User: The target is a DUF2147 domain-containing protein from Hyphomicrobiales.

Target sequence: MRNMIIRALLMMFICASSGAQAQDAVAAMSGSWARGDGIARVRIAPCGAQVCAINTWIKGGVTDEKVGDRLVMDVKPKSASLLSGTAYDPQRKLSFNIDITVAANTLRTQGCVIGRILCKDMSWSRIR

Starting binder: EELEKLAKVLEDLFIKNPDGVRIRLGPNKEIDLDKLSPSLRRRLFERLKKILYAYENNEPKLERAIEELIERFEEDEKQ

Modelled complex:
């Protein structure tokens, strides 16, 4: 009798950890990333209830982006590796749809305007 | 104001940074901008910008006008 009660409590603790998987995608996209065009590096981290990407490095000679520029994302996990939602660019005062696919050392992002008609795809590599 | 911000984004995507940019229309129809010549991208950008200003805030009419533009563009490319 006592051993069966202990096993049931352990199963409840295992079930209680299911909510942590929904946060795994946000944690996985956090960190420092190099943009695949070689122009920018960013730091991604939670910022309140949202997720922010902040430029940490911009290639010399580039004038339309700068260190400190921010992108504010309101994204939710759709799976362990996919997040979806909207992004807000405070520099352009423009919102767009964004999908993010996360792997251990790679991000793939797709940002779309005019609904999902005009889209830009980008790869990102994790920086140590 | 919102249209001006969007038009500036279109210029960036079509003219300055077309790599990885796609126009998605209906099932199985996409156009990669970086596969178009610079002159074709500029022509398409100018026409799309006019459509945005003509149909602001009317997304169904905007989508239809873009579809018609791309269909005519593809017909021109076949020649």
């Amino acid at each position: 009798m006592r051993n069966m009660i202990i096993r049931a409590l352990l199963m409840m603790f295992i079930c209680a950890s299911s909510g942590a998987q929904a946060q795994d995608a946000v944690a996985a996209m956090s960190g420092s990333w190099a943009r695949g065009d070689g122009i920018a590096r960013v730091r991604i981290a939670p910022c309140g209830a949202q997720v922010c990407a902040i430029n940490t490095w911009i290639k010399g000679g580039v004038t339309d982006e700068k260190v400190g520029d921010r992108l504010v994302m309101d994204v939710k996990p759709k799976s362990a590796s996919l997040l979806s939602g909207t992004a807000y660019d405070p520099q352009r005062k423009l919102s767009f749809n964004i999908d993010i696919t996360v792997a251990a050392n790679t991000l793939r992002t797709q940002g779309c305007v005019i609904g999902r008609i005009l889209c830009k795809d980008m790869s990102w590599s994790r920086i140590r | 104001e919102e249209l001006e911000k969007l038009a500036k984004v279109l210029e960036d995507l079509f003219i300055k940074n077309p790599d990885g940019v796609r126009i998605r229309l209906g099932p199985n129809k996409e156009i990669d901008l970086d596969k178009l010549s610079p002159s074709l991208r500029r022509r398409l950008f100018e026409r799309l910008k006019k459509i945005l200003y003509a149909y602001e805030n009317n997304e169904p009419k905007l989508e239809r006008a873009i579809e018609e533009l791309i269909e005519r563009f593809e017909e021109d490319e076949k020649q």

Reply: All structures and binding effects here are computed, and confirming them would take experiments.

User: What does changing the binder's isoleucine 23 to serine do?

Reply: Predicted binding is much weaker, so the starting design remains the incumbent. Ile23, on the binder's strand, only grazes target Ile117 and Leu118. With serine the binder shifts, and its first helix loses contact with target Lys93, Leu94 and Val113. Isoleucine's size and shape may help hold strand and helix in position.

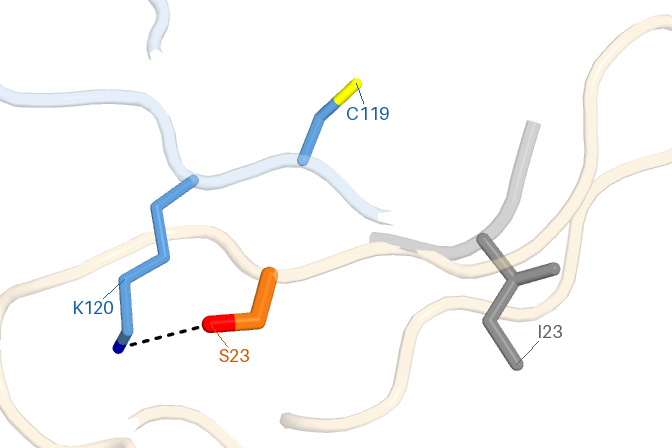
Isoleucine 23 to serine near Cys119 and Lys120, with the old binder overlaid on the new pose (old side chain gray, new orange, target residues blue). Here and below, any dashes link polar atoms that lie close in one sampled model; the text follows the consensus of the predictions, so the two can differ.

User: What about leucine 10 to phenylalanine, asparagine 17 to arginine and isoleucine 23 to valine?

Reply: This design is predicted to destabilize the complex greatly. Leu10 rests against target Leu118 and Asn17 makes a backbone hydrogen bond to target Lys120, but the variant cannot be placed reliably, so its contacts and the cause are unknown.

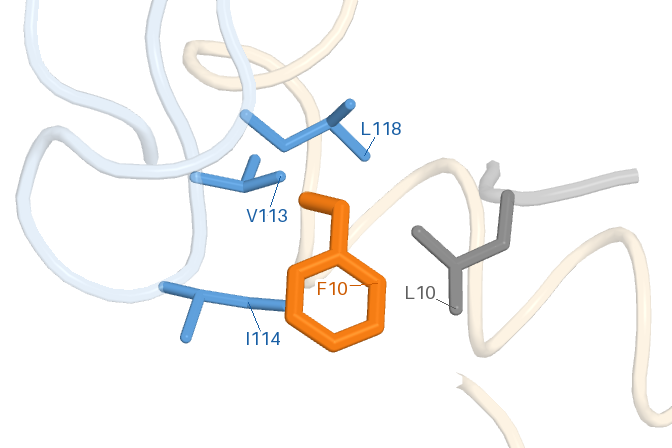
Leucine 10 to phenylalanine, overlaid on the earlier pose near target Val113, Ile114 and Leu118.

User: And arginine 22 to methionine?

Reply: The substitution is computed to be unfavorable. Methionine keeps the strand's backbone hydrogen bond with target Cys119 but, being uncharged, loses the salt bridge to target Asp121. That charge pair probably accounts for the difference.

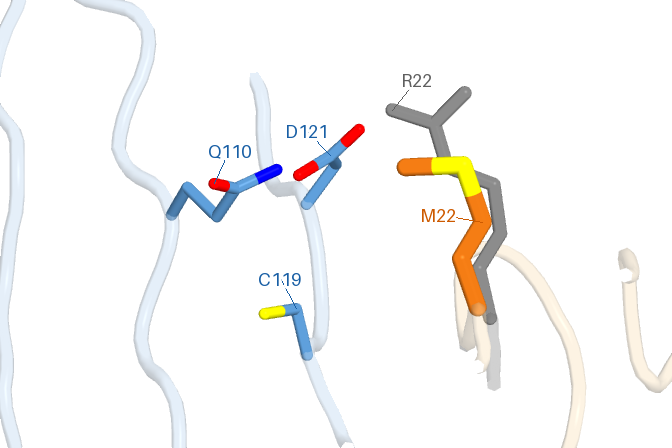
Arginine 22 to methionine beside target Gln110, Cys119 and Asp121.

User: How do valine 9 to isoleucine, asparagine 17 to aspartate and glutamate 63 to aspartate fare?

Reply: Predicted binding is weaker. In the first helix, Ile9 reaches target Arg92 as well as Leu94. Loop residue Asp17 forms a salt bridge with target Lys120 but sits near the like-charged target Asp37. In the third helix, the shorter Asp63 loses target Ile117, while binder Arg24 lets go of target Gln110. The losses may outweigh the gains, though no substitution is isolated.

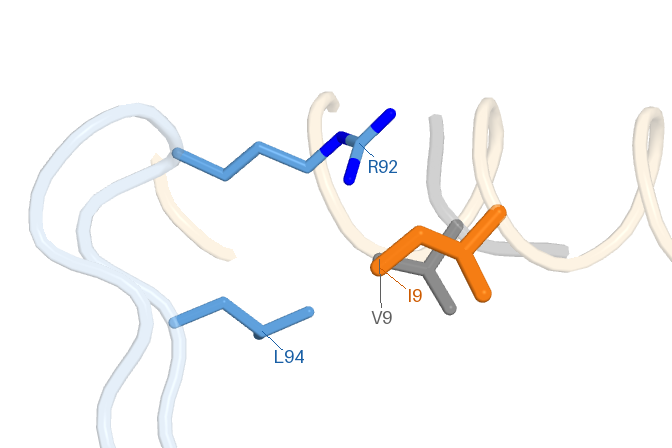
Valine 9 to isoleucine beside target Arg92 and Leu94.

User: Next, lysine 5 to methionine, valine 21 to tyrosine and arginine 22 to methionine?

Reply: Together they are computed to be highly unfavorable, with no dependable binding arrangement. In the incumbent, these positions meet target Lys93, Lys120 and Asp121, respectively. Met22 already carries a cost alone, and a bulky tyrosine might crowd the strand.

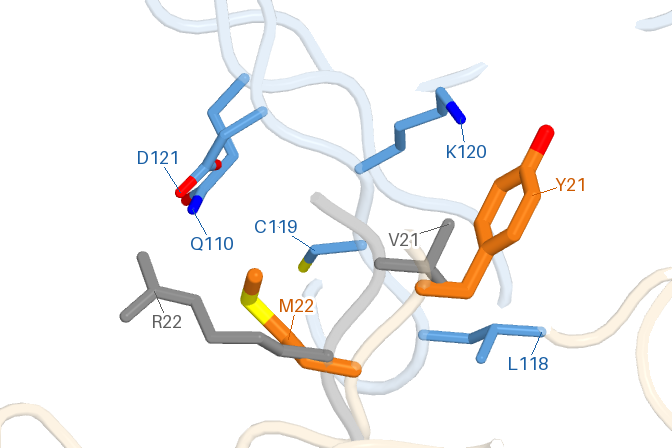
Arginine 22 to methionine and valine 21 to tyrosine near target Cys119, Lys120 and Asp121.

User: What happens with lysine 5 to glutamine, valine 21 to glutamate and arginine 24 to methionine?

Reply: Predicted binding is far weaker, and the binder's placement is uncertain. Methionine cannot reproduce Arg24's hydrogen bond to target Gln110, and glutamate may suit the strand less well than compact valine, but either explanation is tentative.

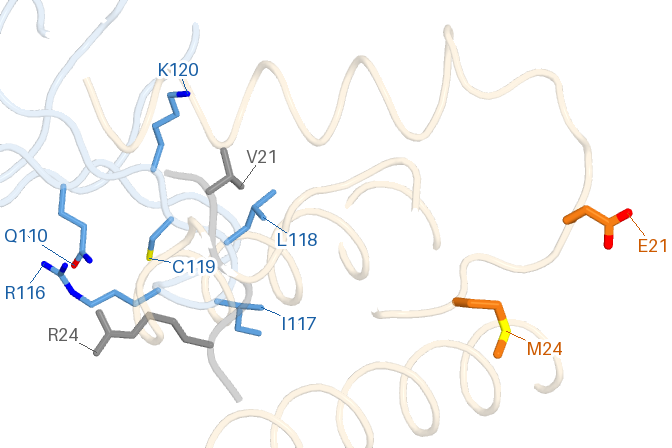
Arginine 24 to methionine and valine 21 to glutamate, overlaid on the earlier pose near target Gln110, Cys119 and Lys120.

User: And lysine 5 to aspartate, aspartate 19 to tyrosine and glycine 20 to arginine?

Reply: Predicted binding is essentially unchanged, and the incumbent stays. Asp5 only brushes target Lys93, which Lys5 leans against. Loop positions 19 and 20 keep their backbone hydrogen bonds to target Lys120 and Asp121, which probably explains their tolerance of such different side chains.

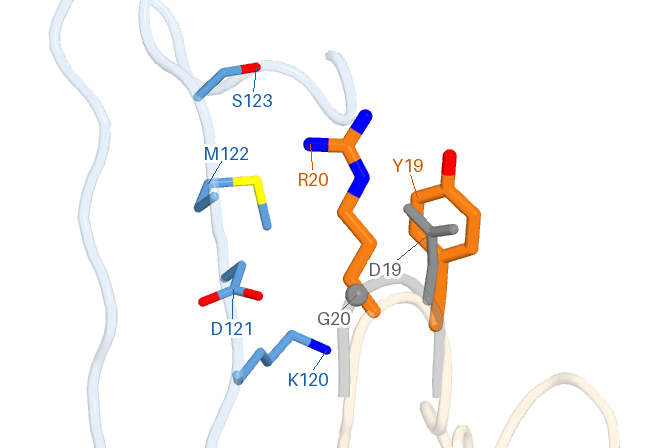
Glycine 20 to arginine and aspartate 19 to tyrosine beside target Lys120 and Asp121.

User: What does phenylalanine 14 to histidine do?

Reply: It is predicted to destabilize the complex severely, leaving no trustworthy placement. Phe14, in the first helix, lies against target Leu118. Histidine is also aromatic but smaller and more polar, so this spot appears to need a hydrophobic partner.

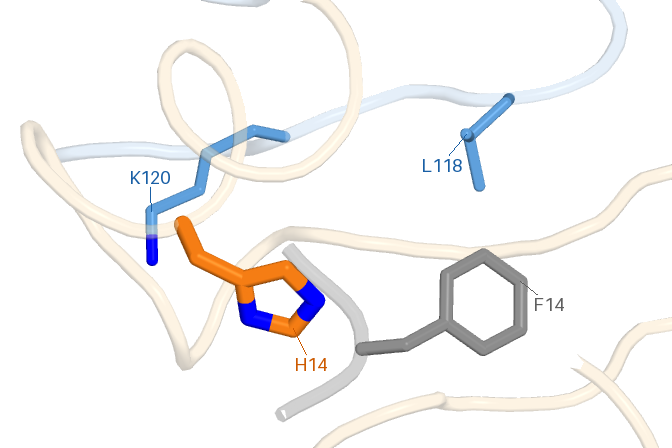
Phenylalanine 14 to histidine, overlaid on the earlier pose near target Leu118 and Lys120.

User: How about leucine 13 to glutamate, arginine 24 to histidine and leucine 25 to tryptophan?

Reply: The combination is computed to be very unfavorable. Glu13 gains a salt bridge with target Lys120, but both it and binder Phe14 lose target Leu118. His24 drops the hydrogen bond to target Gln110, and Trp25 finds no lasting partner. The new charge pair apparently cannot offset the losses.

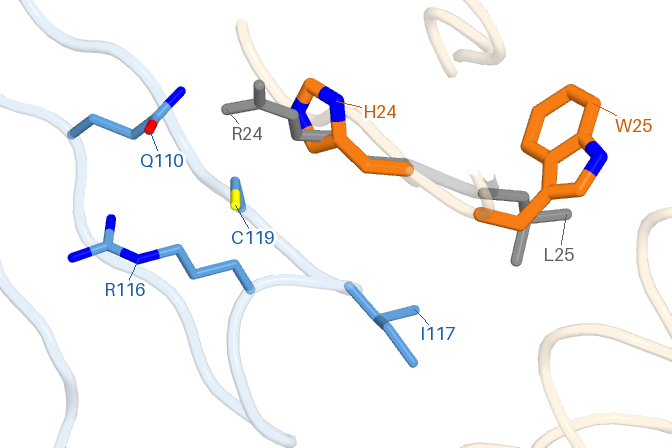
Arginine 24 to histidine and leucine 25 to tryptophan near target Gln110, Ile117 and Cys119.

User: And glutamate 1 to asparagine?

Reply: Predicted binding is stronger, and this design becomes the incumbent. Neither residue at the binder's tip holds a consistent contact with the target, and binder Ile66 even loses target Ile114, so the contacts do not explain the gain.

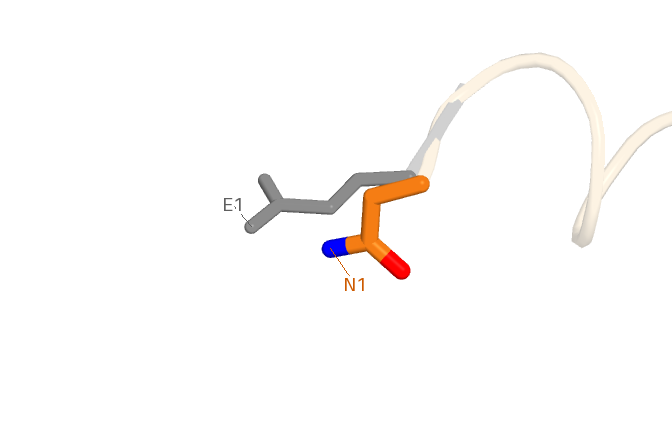
Glutamate 1 to asparagine, with no target residue near enough to draw.

User: What about asparagine 17 to aspartate, arginine 24 to lysine and leucine 48 to phenylalanine?

Reply: These are predicted to stabilize the complex, and all three carry forward. Asp17 keeps the backbone hydrogen bond to target Lys120 and adds a salt bridge. In the preceding incumbent, Arg24 makes only a backbone bond to target Ile117; Lys24 also hydrogen-bonds to target Gln110 and lies against Cys119. Phe48, in the second helix, newly skims target Ile114. The credit cannot be divided among them.

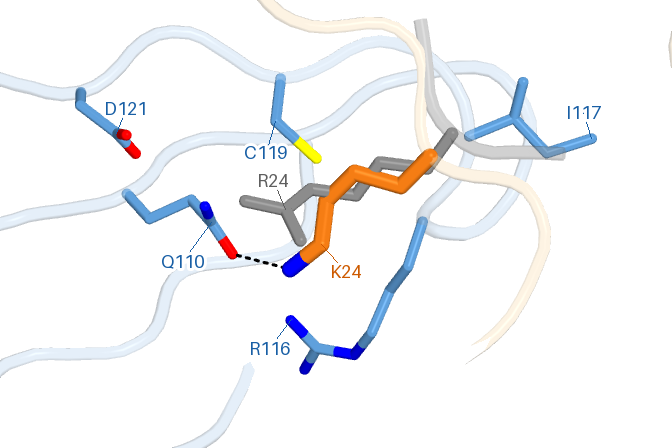
Arginine 24 to lysine near target Gln110, Ile117 and Cys119.

User: Next, lysine 5 to alanine, isoleucine 23 to lysine and glutamate 59 to proline?

Reply: Predicted binding is much weaker. Ala5 trades target Lys93 for Leu94, Lys23 presses against target Leu118, and Pro59 loses a faint contact with target Ile114 and Gly115. Binder Asp17 and Lys24 also lose hydrogen bonds to target Lys120 and Gln110. A charge beside leucine, or proline in the third helix, could be disruptive.

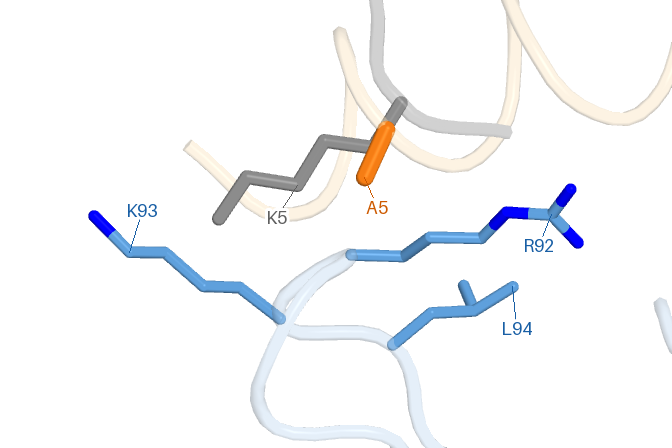
Lysine 5 to alanine beside target Arg92, Lys93 and Leu94.

User: And isoleucine 23 to glutamine, glutamate 63 to arginine and isoleucine 66 to leucine?

Reply: This set is computed to be strongly unfavorable and gives no credible docking position. Glu63 and Ile66 both touch target Ile117 in the incumbent, so that contact may suffer. Replacing Ile23 is another suspect, given the serine result.

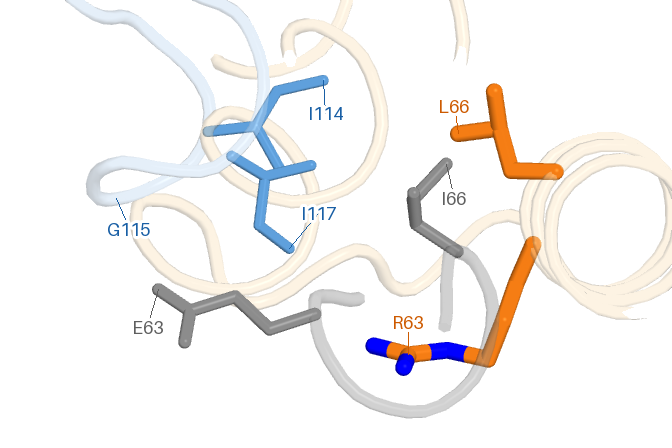
Glutamate 63 to arginine and isoleucine 66 to leucine, overlaid on the earlier pose near target Ile114, Gly115 and Ile117.

User: What do glutamate 2 to aspartate, lysine 5 to alanine and arginine 22 to lysine do?

Reply: They are predicted to stabilize the complex, making this design the incumbent. Lys22 preserves the backbone bond to target Cys119 and the salt bridge to Asp121. Asp2 loses slight contact with target Lys93 and Leu94, and Ala5 gives up a hydrogen bond to Lys93, but binder Asn1 now hydrogen-bonds to the backbone of target Ser95. Shorter side chains may let the tip settle there.

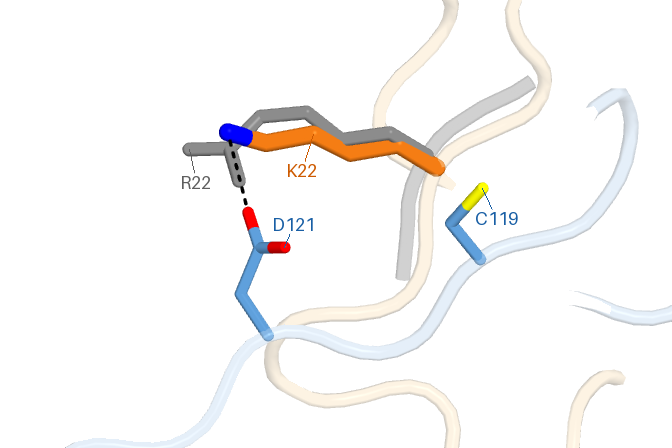
Arginine 22 to lysine beside target Cys119 and Asp121.

User: How does aspartate 17 to glutamine fare?

Reply: Predicted binding stays about level, so Asp17 is retained. Glutamine loses the salt bridge with target Lys120 but keeps the backbone hydrogen bond, suggesting that the charge pair adds little overall.

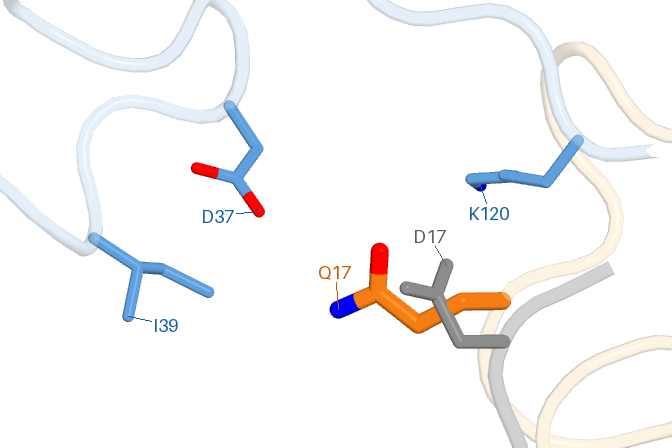
Aspartate 17 to glutamine near target Asp37, Ile39 and Lys120.

User: And leucine 10 to asparagine?

Reply: It is predicted to destabilize the complex sharply. Leu10 only lightly touches target Ile114 and Leu118 in the incumbent, yet with asparagine the binder moves, Asn1 loses its bond to target Ser95, and Leu13 leaves target Lys120. Leucine's nonpolar shape probably helps seat the first helix.

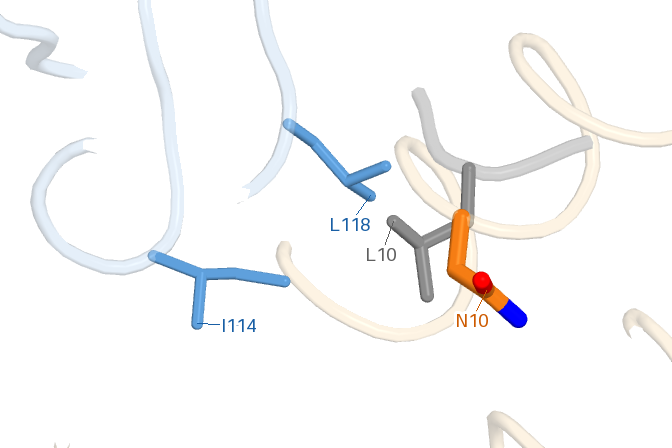
Leucine 10 to asparagine near target Ile114 and Leu118.

User: Which design is best overall?

Reply: The incumbent, carrying Asn1, Asp2, Ala5, Asp17, Lys22, Lys24 and Phe48. Its predicted binding is far stronger than the starting design's, and its interface is confidently modelled.

Final binder: NDLEALAKVLEDLFIKDPDGVKIKLGPNKEIDLDKLSPSLRRRLFERFKKILYAYENNEPKLERAIEELIERFEEDEKQ

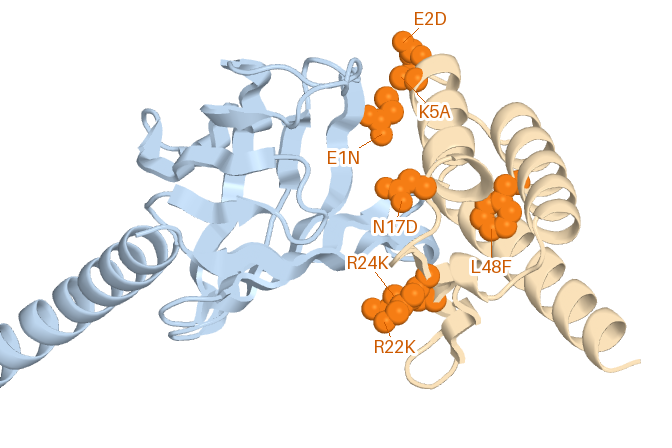
The final complex, with the target pale blue, the binder pale orange and the substituted side chains as orange spheres.

User: What does this target want from a binder?

Reply: The predictions favor a strand whose backbone pairs with target Ile117 and Cys119, preceded by a loop bonding to Lys120 and Asp121. On that strand, they favor lysine or arginine at binder position 22 for target Asp121, and a long hydrogen-bond donor such as Lys24 for target Gln110.

They also favor hydrophobic cover: binder Leu13 and Phe14 on target Leu118, Val9 on Leu94, Leu6 on Val113, Leu62 on Ile114 and Ile66 on Ile117. Binder Leu10 and Ile23 appear important despite their light contacts, while positions 5, 17, 19 and 20 allow some variety.

The predictions argue against polar replacements at binder positions 10, 14 and 23, against removing the positive charge at 22, and, more tentatively, against trading hydrophobic contact with target Leu118 for a salt bridge.